# Fitting a nanobody to ribosomal protein bL17

An exposed protein surface that mixes charges, nonpolar side chains and backbone groups is already well served by water, and a binder must compensate for the water it displaces. This was the problem posed by a site, made mostly of strands and loops, on the large ribosomal subunit protein bL17 of *Sulfurihydrogenibium* sp. All structures and binding effects here were computed, not measured, and may be mistaken.

Target sequence: MRHRVKTKSFHRKKEQREALFINLAKSLILNGKVETTLPKAKALRSFVEKLVTLAKEDTIHSKRLVAQRLKDQKVAKKLYTEIAPLFKERNGGYTRIYKLENRRIGDGGEKALIEFVEYPS

Starting nanobody (VHH) sequence: QLQLQESGPGLVKPSETLSLTCTVSGGSVSDRNYAWGWIRQPPGKGLEWIGHIIVGYSPPYNPSLENRVTISVDTSKNQFSLKLSSVTAADTAVYYCARIRRGHMSPGGPAYRGQGTLVTVSS

Residues are numbered sequentially along each chain, not by an antibody scheme. The nanobody's CDR2 loop lay along target residues R96 to E101, and its CDR3 loop along target E115 to Y119. Each mutant was compared with the parent sequence, the best design up to that point, and replaced it only if predicted to bind more tightly.

## CDR2 and the strand around target Y98

The first change, Y57N, replaced a tyrosine that hydrogen-bonded to target E35 and rested against target Y98, L100 and L113. The mutant was predicted to bind far more weakly. It could not be placed reliably on the target, so its contacts were unknown. A polar amide may have been poorly suited to these largely nonpolar neighbours.

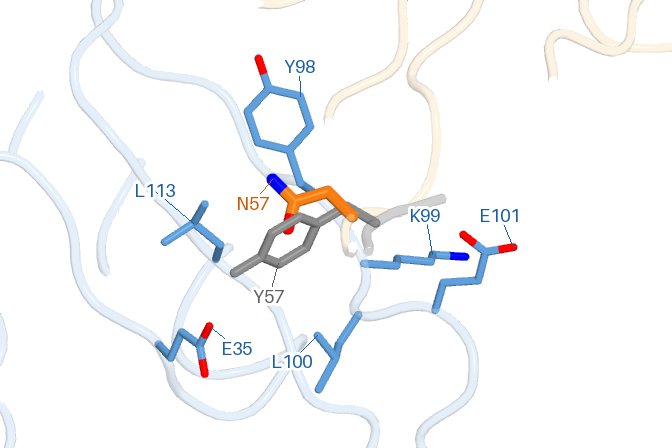
Y57N laid onto the parent's pose, with the old side chain gray, the new one orange, and target residues including E35, Y98, L100 and L113 blue. Throughout, dashed lines are the polar contacts of just the one model drawn; only those that persist from model to model count as bonds in the text.

S58L altered the adjacent serine, which shared a backbone hydrogen bond with target K99. This mutant was predicted to bind more tightly and became the parent sequence. Leucine kept the bond and added packing against target K99 and E101, probably exploiting the methylene groups that even charged side chains offer.

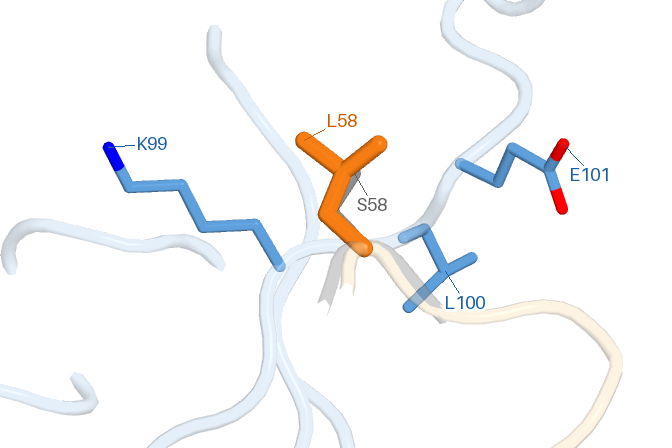
S58L beside target K99, L100 and E101.

In the new parent, binder Y57 lay against target Y98, K99, L100 and L113. Y57A cut it back to a methyl group. Predicted binding was about the same, and tyrosine was retained. Alanine touched only target Y98, while binder L58 lost its packing with target E101 and binder S106 its hydrogen bond to target R90. The ring thus seemed dispensable, suggesting that asparagine had suffered from what it introduced more than from what it removed.

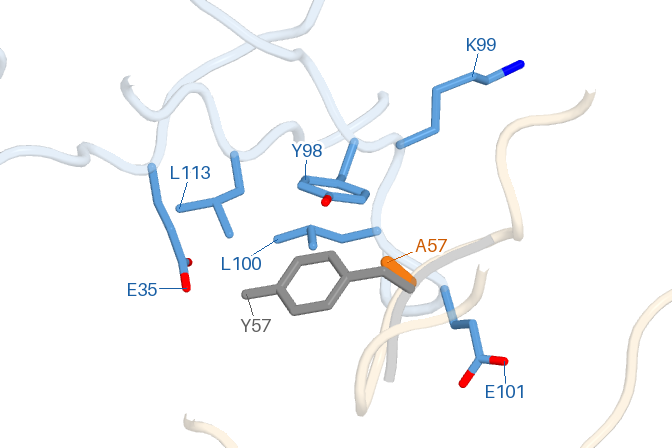
Y57A among target E35, Y98, K99, L100 and L113.

L58G+G103H+M105F involved both loops. Binder L58 contacted target K99 and E101, while the backbone of G103 bonded to target Y119 and that of M105 to target V117 and E118. Much weaker binding was predicted, and no dependable pose emerged. Lost leucine packing or crowding by the new rings could have contributed, but the effects could not be separated.

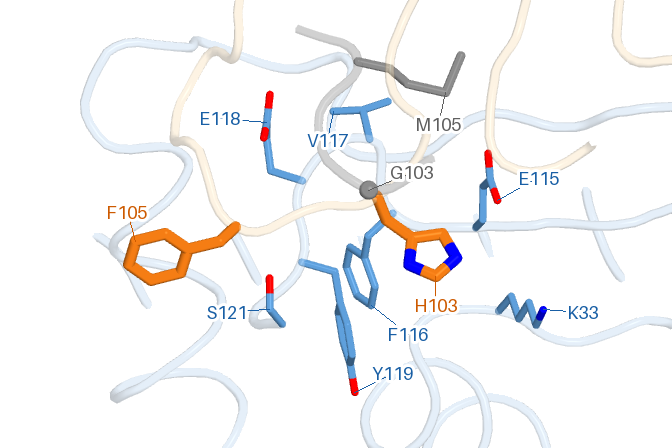
G103H+M105F near target K33 and E115 to Y119.

P60L exchanged a CDR2 proline that touched target Y98. The mutant was predicted to bind more tightly, so L60 was carried forward. Leucine reached target R96 as well as Y98, and its longer side chain plausibly covered more of the strand's surface.

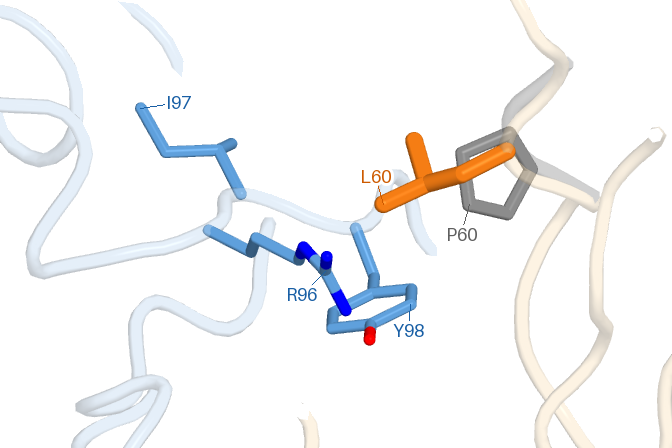
P60L with target R96, I97 and Y98.

## CDR3 and the target's C-terminal segment

G103F placed a ring on the binder glycine whose backbone bonded to target Y119. Predicted binding hardly moved, and the parent sequence stood. Phenylalanine preserved the bond and packed against target G32, K33, E115 and Y119, but binder R102 now lay near the similarly charged target K33. That repulsion may have offset the added packing.

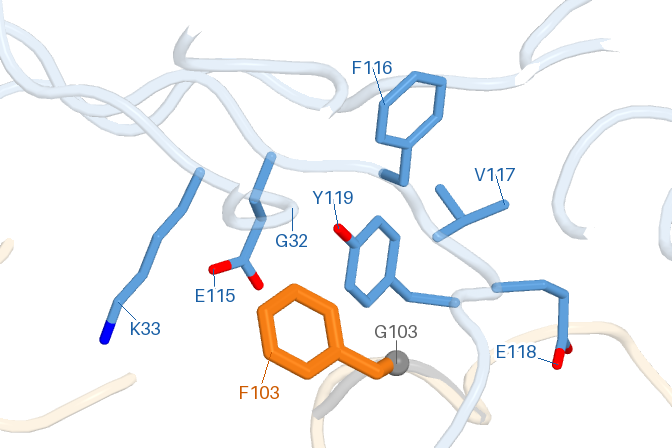
G103F with target G32, K33, E115 and Y119.

Binder H104 made a backbone hydrogen bond with target V117. With H104R, the nanobody was predicted to bind more weakly. The bond was absent, and arginine only grazed target Y119 and S121. In this sequence context, the change apparently disturbed the alignment of the two backbones.

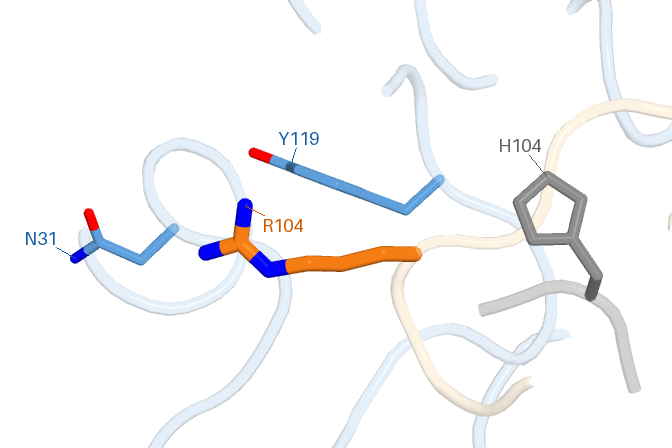
H104R near target N31 and Y119, with the parent laid onto the mutant's pose.

G56D+L60D+G103S replaced the glycines that bonded to the backbone of target E101 and Y119, together with the leucine covering target R96 and Y98. This mutant was predicted to bind far more weakly, and its position on the target was uncertain. Burying a carboxylate in place of leucine can be costly, as can restricting a glycine's flexibility, but no single change could be blamed.

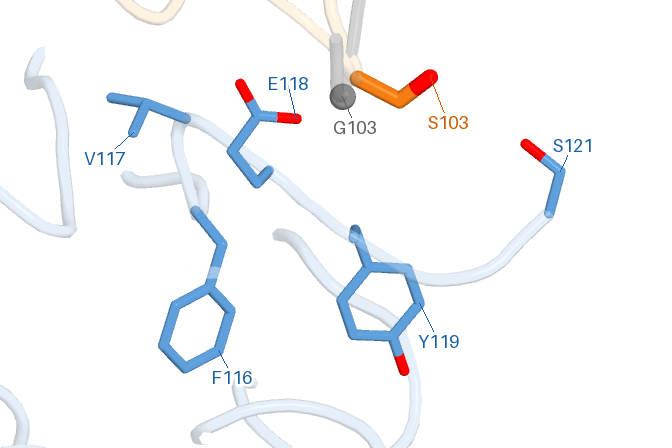
G103S alongside target F116 to Y119 and S121.

G103Y returned to the binder glycine paired with target Y119. The prediction was for much weaker binding. Tyrosine packed against target E115 and Y119, but the backbone bond was gone. Since phenylalanine had been tolerated, ring size was an unlikely cause. The extra hydroxyl may have forced a placement incompatible with the bond.

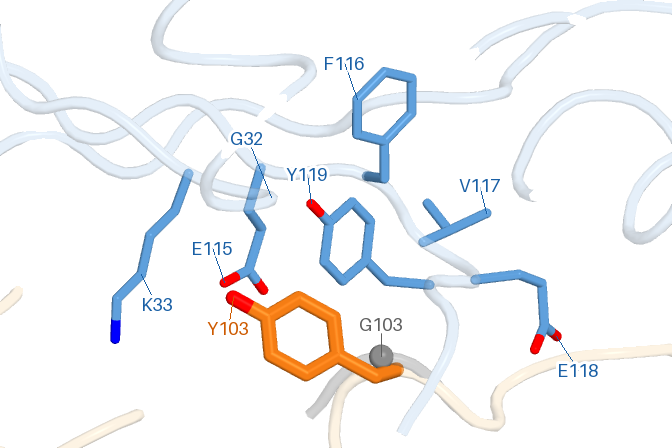
G103Y with target G32, K33, E115 and Y119.

## CDR2 beside target E101 and Y98

G56S added a small side chain where the binder backbone bonded to target E101. The mutant was predicted to bind more weakly. The bond persisted, so the contacts did not explain the result. Glycine may have allowed a loop conformation that was less comfortable for serine.

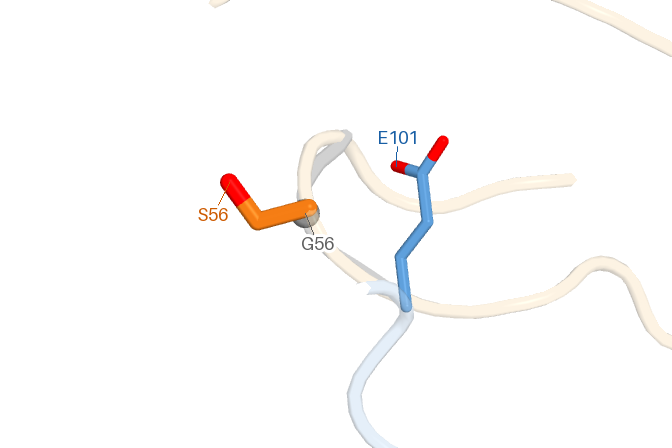
G56S next to target E101.

I54V removed one carbon from a binder side chain resting on target Y98. Predicted binding fell sharply. Valine still touched Y98, although in the other loop binder M105 lost its backbone hydrogen bond to target E118. These differences hardly accounted for so large an effect, unless the shorter side chain shifted the seating of the whole nanobody.

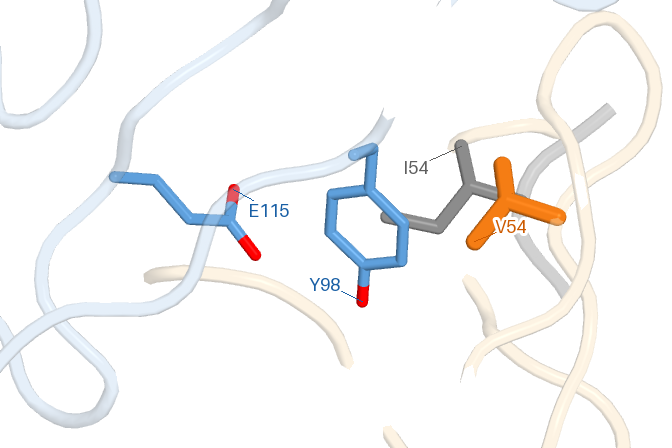
I54V with target Y98 and E115.

## The surface around target K33 and E115

R32D+G103F+H104R combined a change at a CDR1 arginine, which had no persistent target contact, with changes at the residues bonded to the backbone of target Y119 and V117. The mutant was predicted to bind more tightly, and all three changes entered the parent sequence.

Binder D32 lightly touched target K33. Binder F103 kept its backbone bond and packed against target G32, K33, E115 and Y119, with binder R102 again close to K33. This time binder R104 held the backbone bond to target V117 and added a hydrogen bond to the backbone of target Y119. Alone, G103F had been neutral and H104R unfavourable, so context mattered. Reversing the charge at binder position 32 may have eased repulsion near target K33, but R32D was never examined alone.

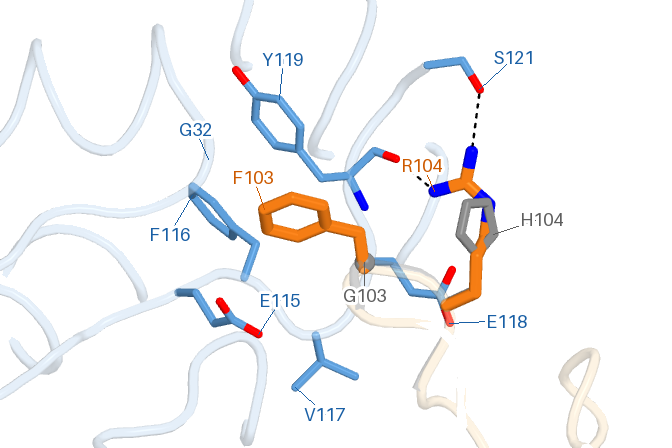
G103F+H104R with target G32, E115, V117 and Y119.

R102H replaced the binder arginine that sat near target K33 and formed a salt bridge with target E115. Far weaker binding was predicted. Histidine lay against target E118 instead, and binder F103 and R104 lost their hydrogen bonds to the target backbone. The salt bridge had probably held CDR3 in register, which outweighed any repulsion from the lysine.

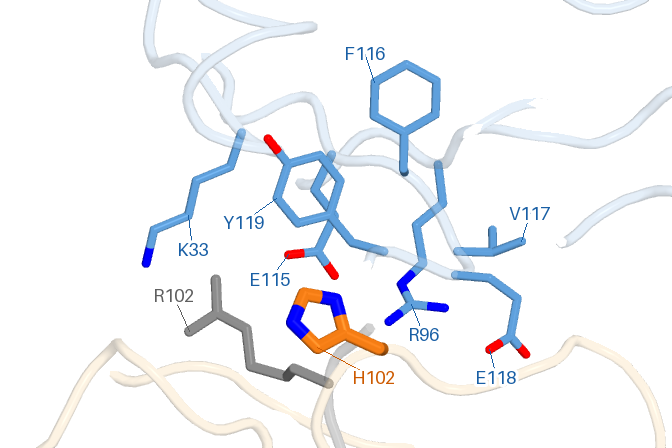
R102H among target K33, R96, E115 and E118.

## Side chains across the three loops

L58I substituted an isomer for the leucine that touched target K99 and E101. The mutant was predicted to bind about as tightly as the parent, which kept leucine. Isoleucine maintained the backbone bond and packing with target K99 but not the contact with E101, suggesting that the latter mattered less.

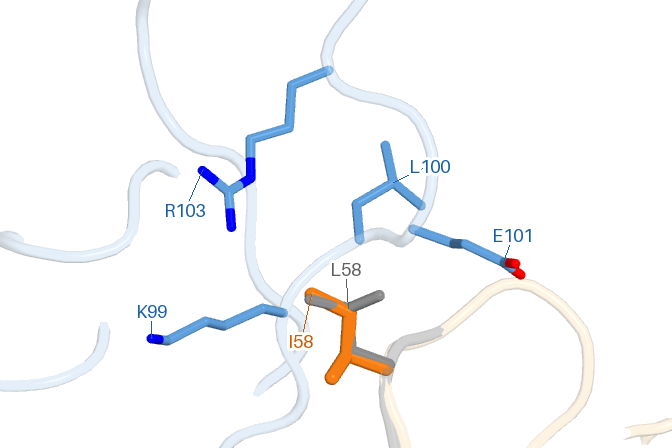
L58I beside target K99, L100, E101 and R103.

L60W+F103V+M105V altered the leucine on target R96 and Y98, the ring against target G32, K33, E115 and Y119, and the methionine whose backbone bonded to target V117 and E118. This combination was predicted to bind much more weakly and gave no trustworthy pose. Tryptophan may have been too bulky, or the branched valines may have distorted CDR3.

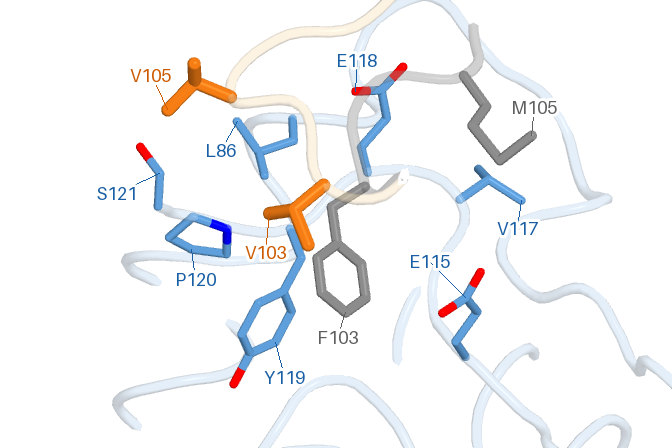
F103V+M105V near target L86, E115 and V117 to S121.

R104V changed the binder arginine that bonded to the backbone of target V117 and Y119. The nanobody was predicted to bind far more weakly. Valine merely brushed target V117 and E118. Binder F103 and M105 lost their backbone pairing with the target, and binder L60 its contact with target R96. A short, branched side chain seemed unable to support the loop's alignment.

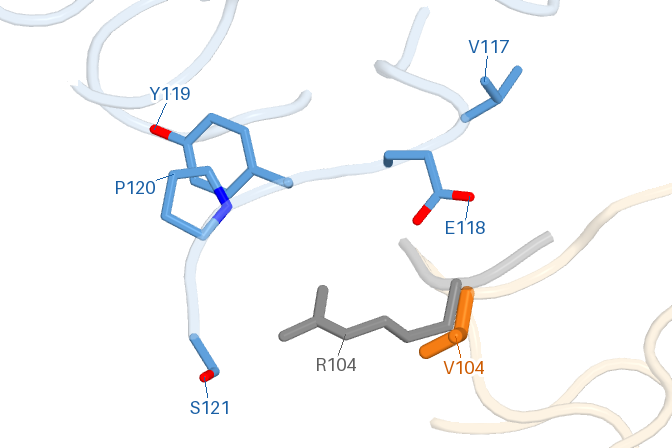
R104V along target V117 to S121.

D32Y replaced the CDR1 aspartate that made only glancing contact with target K33. Predicted binding was much weaker. Tyrosine found no lasting contact, and hydrogen bonds were lost from binder R104 to target Y119 and from binder S106 to target R90. The aspartate may have acted through its charge, which does not require close packing.

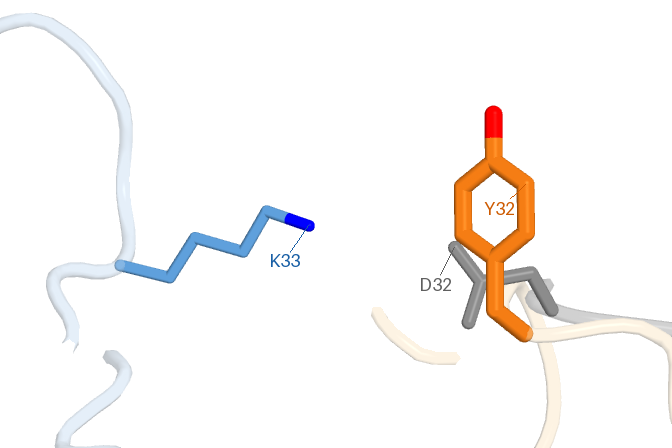
D32Y with target K33.

## The interface as a whole

The best design was R32D+S58L+P60L+G103F+H104R. It had a confidently modelled interface and was predicted to bind far more tightly than the starting nanobody.

Final sequence: QLQLQESGPGLVKPSETLSLTCTVSGGSVSDDNYAWGWIRQPPGKGLEWIGHIIVGYLPLYNPSLENRVTISVDTSKNQFSLKLSSVTAADTAVYYCARIRRFRMSPGGPAYRGQGTLVTVSS

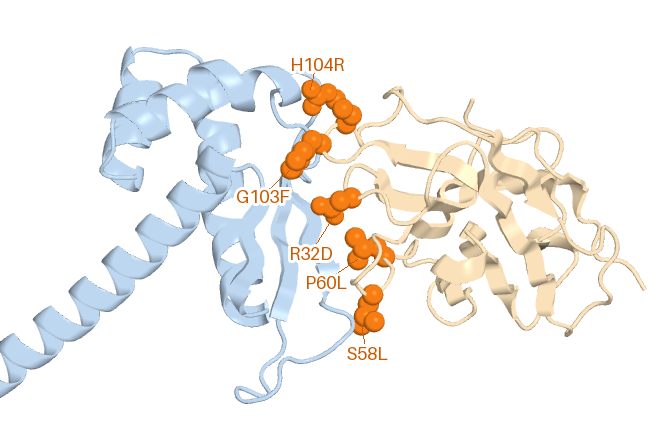
The final complex, with the target pale blue, the binder pale orange and the side chains that differ from the start as orange spheres.

The predictions favoured a binder that paired its backbone with two stretches of the target, through CDR2 at target K99 and E101 and through CDR3 at target V117 and Y119. In CDR2 they favoured isoleucine at 54, glycine at 56, leucine or isoleucine at 58, and leucine at 60 over target R96 and Y98. Position 57 accepted tyrosine or alanine, but not asparagine.

In CDR3 they favoured R102 opposite target E115, with F103 and R104 when accompanied by D32 in CDR1. Binder H52, M105 and S106 also made hydrogen bonds, but none was varied alone. The changes to avoid were shortening I54, giving G56 a side chain, removing the salt bridge at 102, and placing tyrosine at 32 or 103 or valine at 104. Added side-chain packing appeared worthwhile only when the backbone hydrogen bonds survived.